Side-chain requirements of a nanobody against a thioesterase domain-containing protein

The site on this thioesterase domain-containing protein poses a problem of mixed chemistry. A binder must cover exposed leucine, valine and phenylalanine while also satisfying the glutamines, arginine and flexible lysines around them, on a surface assembled from helix, strand and loop. All structures and outcomes described here come from computational prediction rather than measurement, and real binding may differ.

The target sequence is: MSSPKFSQAAEQLMQLRGLGPLAEKMGIQILELSAERAVATMPVEGNTQPLGVLHGGAHVVLGESLGSFAANVWAHPDKFAVGIEVNASHSKSVTSGTVTAVCTALNLGKTLATHEIVISDESGRRLSTVRITNFLKEKKS

The starting nanobody is: QVQLQESGGGLVQPGGSLRLSCAASGSLLGYLEMGWYRQPPGKQREWVATINPKSVSVYADSVKGRFAISRDNAKNTVYLQMNDLKPEDTAVYYCNADHFFDNSWGQGTQVTVSS

Predicted complex (target, then binder):
Amino acid sequence: MSSPKFSQAAEQLMQLRGLGPLAEKMGIQILELSAERAVATMPVEGNTQPLGVLHGGAHVVLGESLGSFAANVWAHPDKFAVGIEVNASHSKSVTSGTVTAVCTALNLGKTLATHEIVISDESGRRLSTVRITNFLKEKKS
Amino acid sequence: QVQLQESGGGLVQPGGSLRLSCAASGSLLGYLEMGWYRQPPGKQREWVATINPKSVSVYADSVKGRFAISRDNAKNTVYLQMNDLKPEDTAVYYCNADHFFDNSWGQGTQVTVSS
């Protein structure tokens, strides 16, 4: 069974907030978004480090962005998610084309949400693995 | 810190309309996501609608097409126009201002829909 590419909460949050200036500057495009799963792409061009490979930090921004969107979908509307930790392990390099990030939930809790983001090149080689933890803050009364 | 005060609640017959207002003081609403929540008798508070700084709005399914959230930044005020009211809309309605890492709530205004 296929799921909608964007959950209802994801559509609402994208309407309210969009991608934001950093993700737009880096050419990030979200293709699927839900609390449990998200998919995005990012071009290599414009995001390279001085030796011409995709910047390791660009993987971190892509992963953090995607994981944070997914966590906020989980939190909407009664809570909001704040990223408190991100880490990445970079295992291969790429010099051109478009990378694809696949985000999956590791845990969708009451207090914390954790996601893993695997970033691959066009041939499917894993380039980086990003993990993000979001703290879920209740709206106080 | 923003302080919020709701007004406009009352008793109305089914099918009627009310407009709720949320006036802010102490800060400018123009930079904040604003929302309406409601707490029906004996139930948990539930989300109704949200409006962003650029007046893009989103709604809970239960009120879509009947309620409209709007903002007037010059008056530092957010509104909730409620049309075609139903008994299940009976609740205390709360205004919320989202401060990025915190939020502010008003004291609430009672809406009662009953014949």

Residues are numbered sequentially along each chain, without an antibody numbering scheme. Initially, binder T50, V56 and V58 in CDR2 lie against the helical patch of target Q12, Q15 and L16, while binder E33 forms a salt bridge with target R17. CDR3 and the framework meet the target's strands and C-terminal tail, where binder D98 pairs with K139. Each mutant is made from, and compared with, the best design so far, called the reference.

1. With F101→Y/D102→R in place in CDR3, the target is predicted to be engaged better than by the starting design. Binder F101 lay against target V82, with a backbone hydrogen bond to K137, and D102 made only glancing contact. In a shifted pose, Y101 rests on target F80 and pairs backbone to backbone with K140, while R102 lies along K140 and hydrogen-bonds to the S141 backbone. Binder R45 also gains a salt bridge with target D78. A closer hold on the tail may explain the gain, though neither mutation is isolated. Both enter the reference.

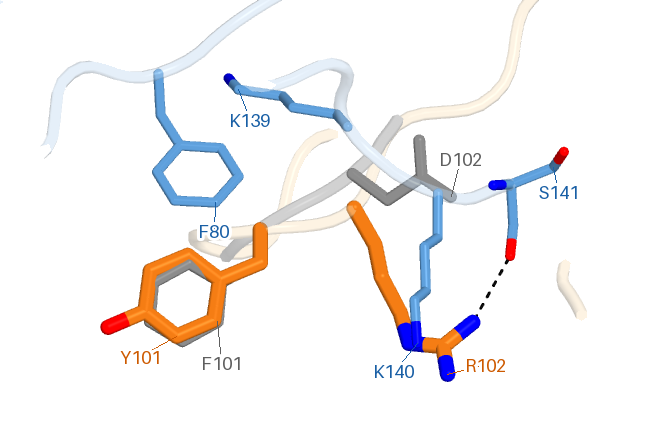
F101→Y/D102→R near target F80, K139, K140 and S141, with the old binder overlaid on the new pose, old side chains gray, new ones orange and target residues blue. The close-ups each come from a single predicted structure, whose polar contacts are dashed; the text counts only contacts that most of the models share.

2. Carrying F100→R in CDR3, the binder is predicted to improve on the reference. Both side chains only graze target K139, and the one addition is a distant backbone hydrogen bond from binder D61 to target Q8. Arginine may suit an exposed position better than a hydrophobic ring, but the contacts offer no clear explanation. The mutation is kept.

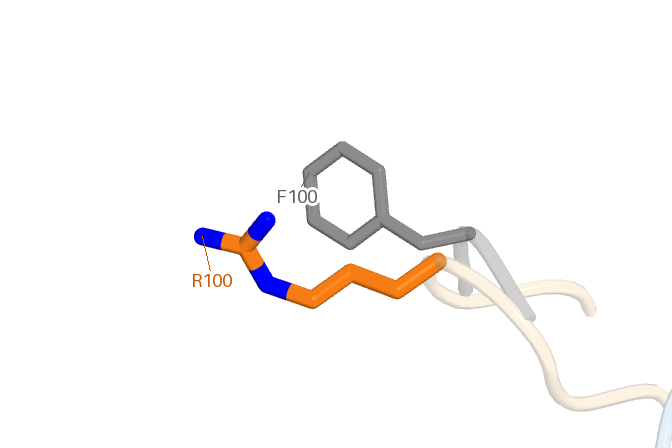
F100→R, with no target residue near enough to be drawn.

3. If Y101→R is applied, predicted binding goes down. The tyrosine's contacts with target F80 and K140 are lost, and the binder adopts a different pose, with R101 against target W74 and hydrogen-bonded to its backbone. A flexible cation is probably a poor substitute for a ring beside F80. Y101 stays.

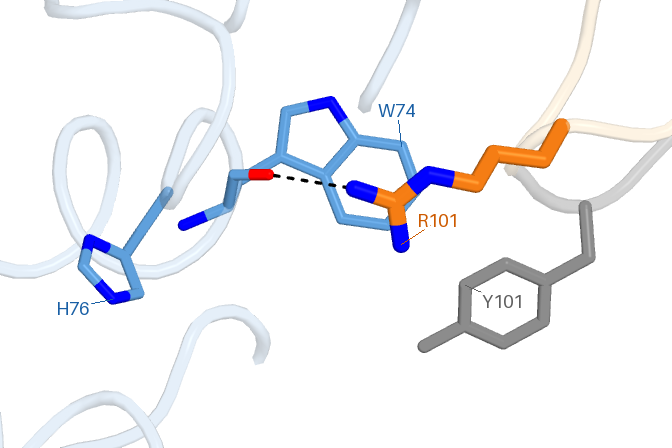
Y101→R near target W74 and H76, with the old binder overlaid on the new pose.

4. With V58→H/Y101→D in place, the target is predicted to be engaged far worse than by the reference. Binder V58 had covered target Q12, Q15 and L16, and Y101 had covered F80, but the mutant cannot be placed reliably, so its contacts are unknown. Either polar replacement could disrupt that packing. Neither is retained.

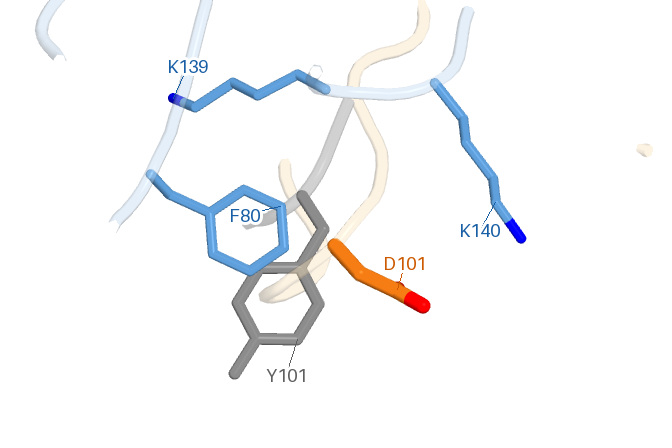
Y101→D, with target F80, K139 and K140.

5. Carrying T50→W in CDR2, the binder is greatly impaired in predicted binding. The threonine hydrogen-bonds to target Q12 and touches L16. Tryptophan preserves both interactions and adds packing against Q12, while the backbone bond from binder D61 to target Q8 disappears. The indole may be too bulky to sit comfortably against the helix, and the mutant is discarded.

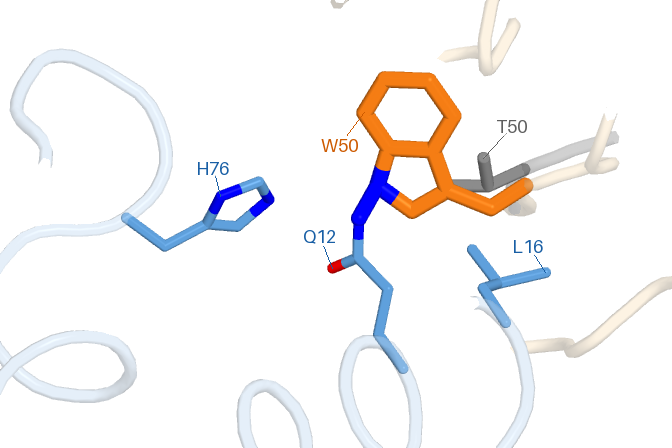
T50→W, with target Q12, L16 and H76.

6. If Y101→T/N103→G is applied to CDR3, binding is expected to fall sharply. Binder N103 had hydrogen-bonded to target D78 and the backbones of P77 and K140, and had lain against K139. G103 merely brushes K140, and T101 leaves F80 for a faint contact with K137. The pose shifts and the salt bridge from binder R45 to target D78 is lost. Shrinking both residues plausibly leaves the loop too little to hold with, and the reference stands.

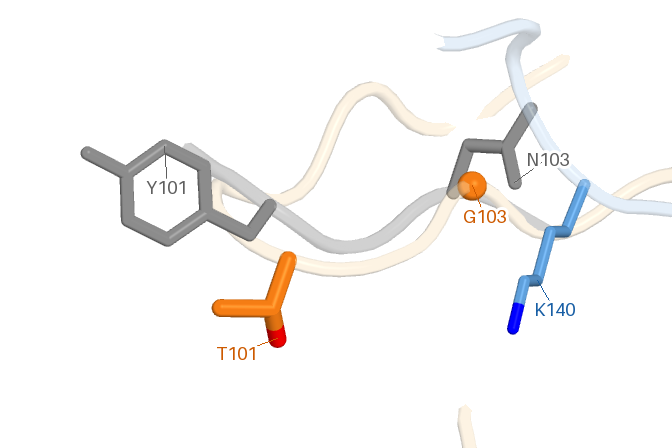
Y101→T/N103→G near target K140, with the old binder overlaid on the new pose.

7. With E33→F/R100→I in place, modelled engagement is far worse than for the reference. In CDR1, F33 touches target L16 and R17 but cannot reproduce the glutamate's salt bridge with R17. Binder I100, like the arginine before it, makes only marginal contact. The lost charge pair is a likely cause, although the return of a hydrophobic residue to position 100 may contribute. Both mutations are dropped.

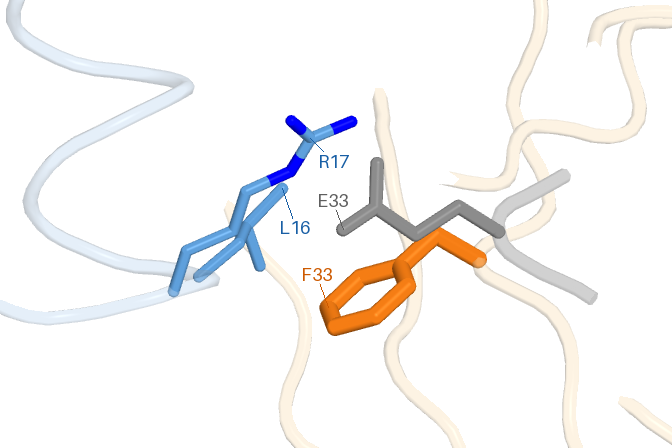
E33→F, with target L16 and R17.

8. Carrying T50→I, the binder is predicted to be much weaker than the reference. Isoleucine contacts target Q12 and L16 but has no hydroxyl to bond with Q12, and the backbone bond from binder D61 to target Q8 again disappears. Since tryptophan kept a bond to Q12 and also fared badly, greater size and hydrophobicity are the more plausible shared causes. T50 is retained.

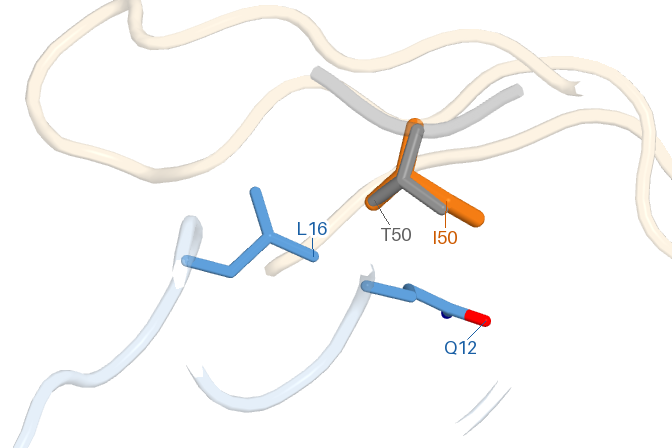
T50→I, with target Q12 and L16.

9. If V58→L/Y101→A is applied, predicted binding drops steeply. Binder L58 touches the same helical residues as valine, and A101 still reaches target F80 and the K140 backbone. Hydrogen bonds are lost elsewhere, from the binder D61 backbone to target Q8 and from binder N103 to target D78. Alanine presumably covers less of F80, and leucine may fit the helix less well, but the effects cannot be separated. The reference is unchanged.

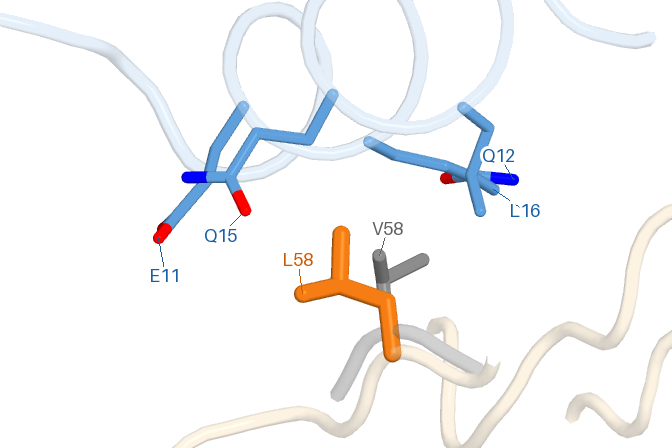
V58→L, with target E11, Q12, Q15 and L16.

10. With Y101→F/R102→P in place, the target is expected to be engaged worse than by the reference. Binder F101 moves from target F80 to V82, and P102 keeps none of the arginine's contacts with K140 and S141. The pose shifts back toward the starting arrangement. The missing tyrosine hydroxyl or proline's constraint on the backbone could be responsible, and neither mutation is kept.

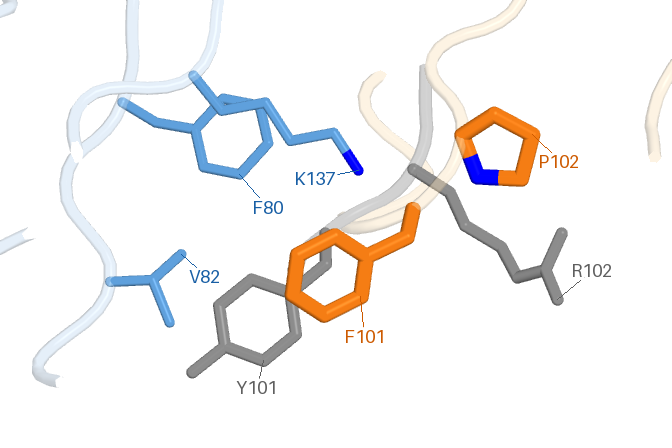
Y101→F/R102→P near target F80, V82 and K137, with the old binder overlaid on the new pose.

11. Carrying Y101→R/R102→T, the binder is severely impaired in modelled binding. As in mutant 3, the pose changes and R101 lies against target W74 instead of F80. T102 has no persistent contact where arginine met K140 and S141. The larger loss than with Y101→R alone suggests that threonine adds a cost in this setting. The mutant is set aside.

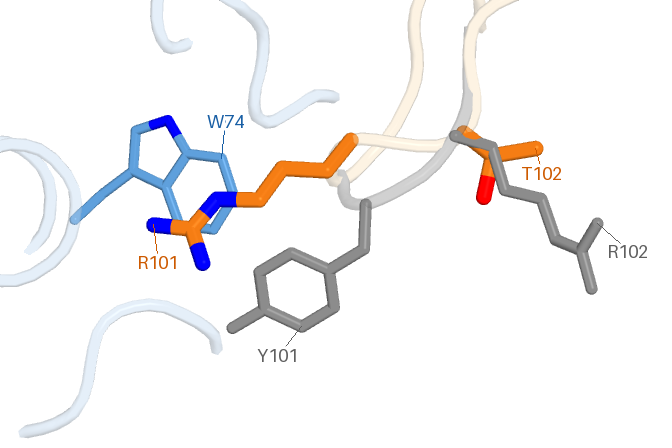
Y101→R/R102→T near target W74, with the old binder overlaid on the new pose.

12. If N103→S is applied, predicted binding goes up. Serine stays against target K139 but gives up the asparagine's hydrogen bonds to P77, D78 and K140. As the pose shifts, binder R45 loses its salt bridge, Y37 exchanges a bond to target Q12 for bonds to K139 and the P77 backbone, and W47 meets target H76. The smaller residue may let the framework settle more favorably, although glycine, paired with Y101→T, accompanied a similar rearrangement and a large loss. S103 joins the reference.

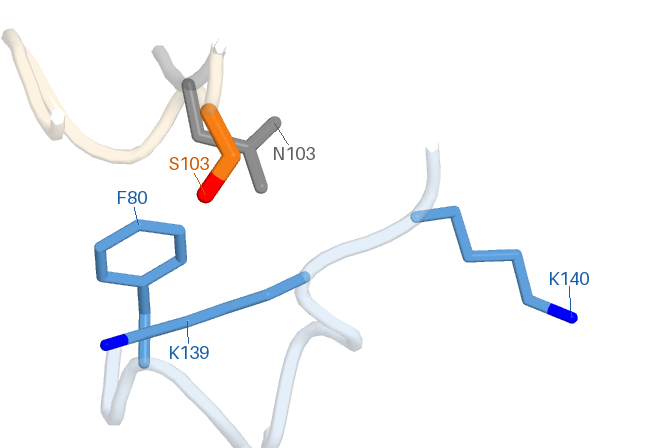
N103→S near target F80, K139 and K140, with the old binder overlaid on the new pose.

13. With L32→M/S55→G in place, the target is predicted to be engaged better than by the reference. Neither position, in CDR1 and CDR2 respectively, contacts the target consistently before or after, and binder W105 loses its hydrogen bond to the target K140 backbone. The contacts do not explain the gain, which might arise from loop conformation. Both mutations are carried forward.

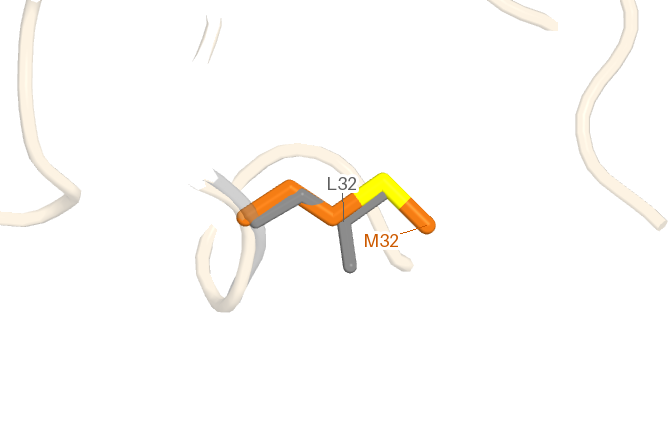
L32→M, with no target residue near enough to be drawn.

14. Carrying R102→N, the binder is essentially unchanged in predicted binding. In the current pose the arginine only skims target F80, whereas asparagine hydrogen-bonds to K137. Such a bond may gain little over bonding to water. R102 remains.

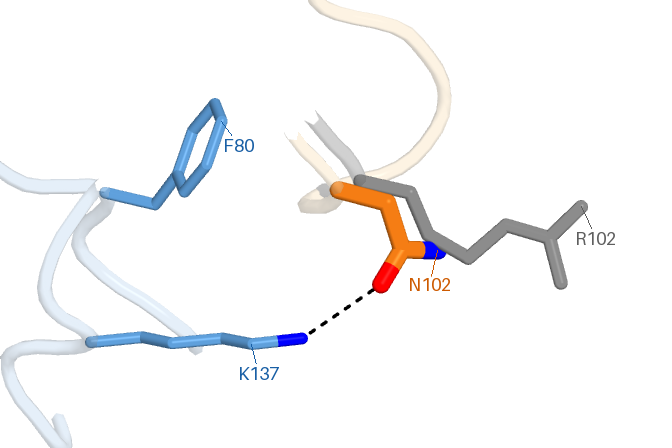
R102→N, with target F80 and K137.

15. If S57→A is applied to CDR2, predicted binding stays roughly flat. The serine's slight contact with target Q15 disappears, suggesting that its hydroxyl contributes little. The reference keeps S57.

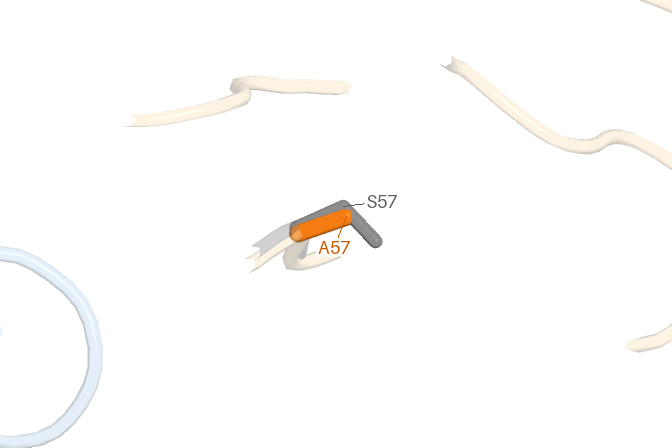
S57→A, with no target residue near enough to be drawn.

The best design overall is mutant 13, which carries L32→M/S55→G/F100→R/F101→Y/D102→R/N103→S. Its interface is modelled with confidence, and it is predicted to bind far better than the starting design.

Its sequence is: QVQLQESGGGLVQPGGSLRLSCAASGSLLGYMEMGWYRQPPGKQREWVATINPKGVSVYADSVKGRFAISRDNAKNTVYLQMNDLKPEDTAVYYCNADHRYRSSWGQGTQVTVSS

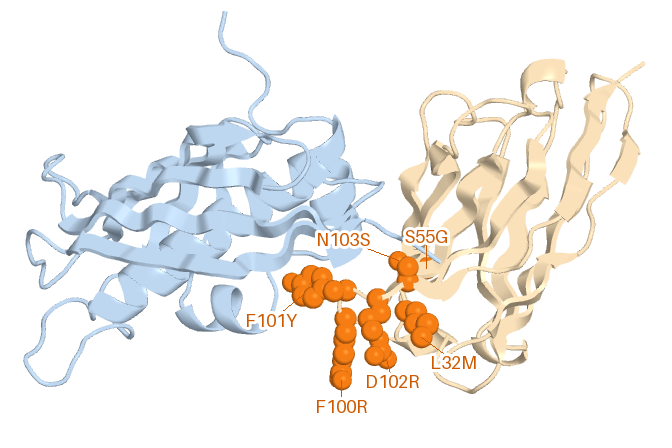
The final complex, with the target pale blue, the binder pale orange and side chains that differ from the start as orange spheres.

Against the target's helical patch of Q12, Q15 and L16, the predictions favor compact binder side chains: threonine at 50 and, less certainly, valine at 58. They also favor carboxylates facing target R17 and K139, supplied by binder E33 and D98, although the former was changed only in combination and the latter never. Binder Y37, W47 and W105, also untested, supply aromatic contacts along the H76–P77 loop and the tail.

In CDR3, the predictions favor tyrosine at 101, which finally covers target F80 and V82 and bonds through its backbone to K137. Serine is preferred to asparagine at 103, and arginine to phenylalanine at 100, while 102 accepts arginine or asparagine. The changes to avoid are larger hydrophobic residues at 50, arginine at 101 and, probably, any loss of the ring at 101 or of the charge at 33.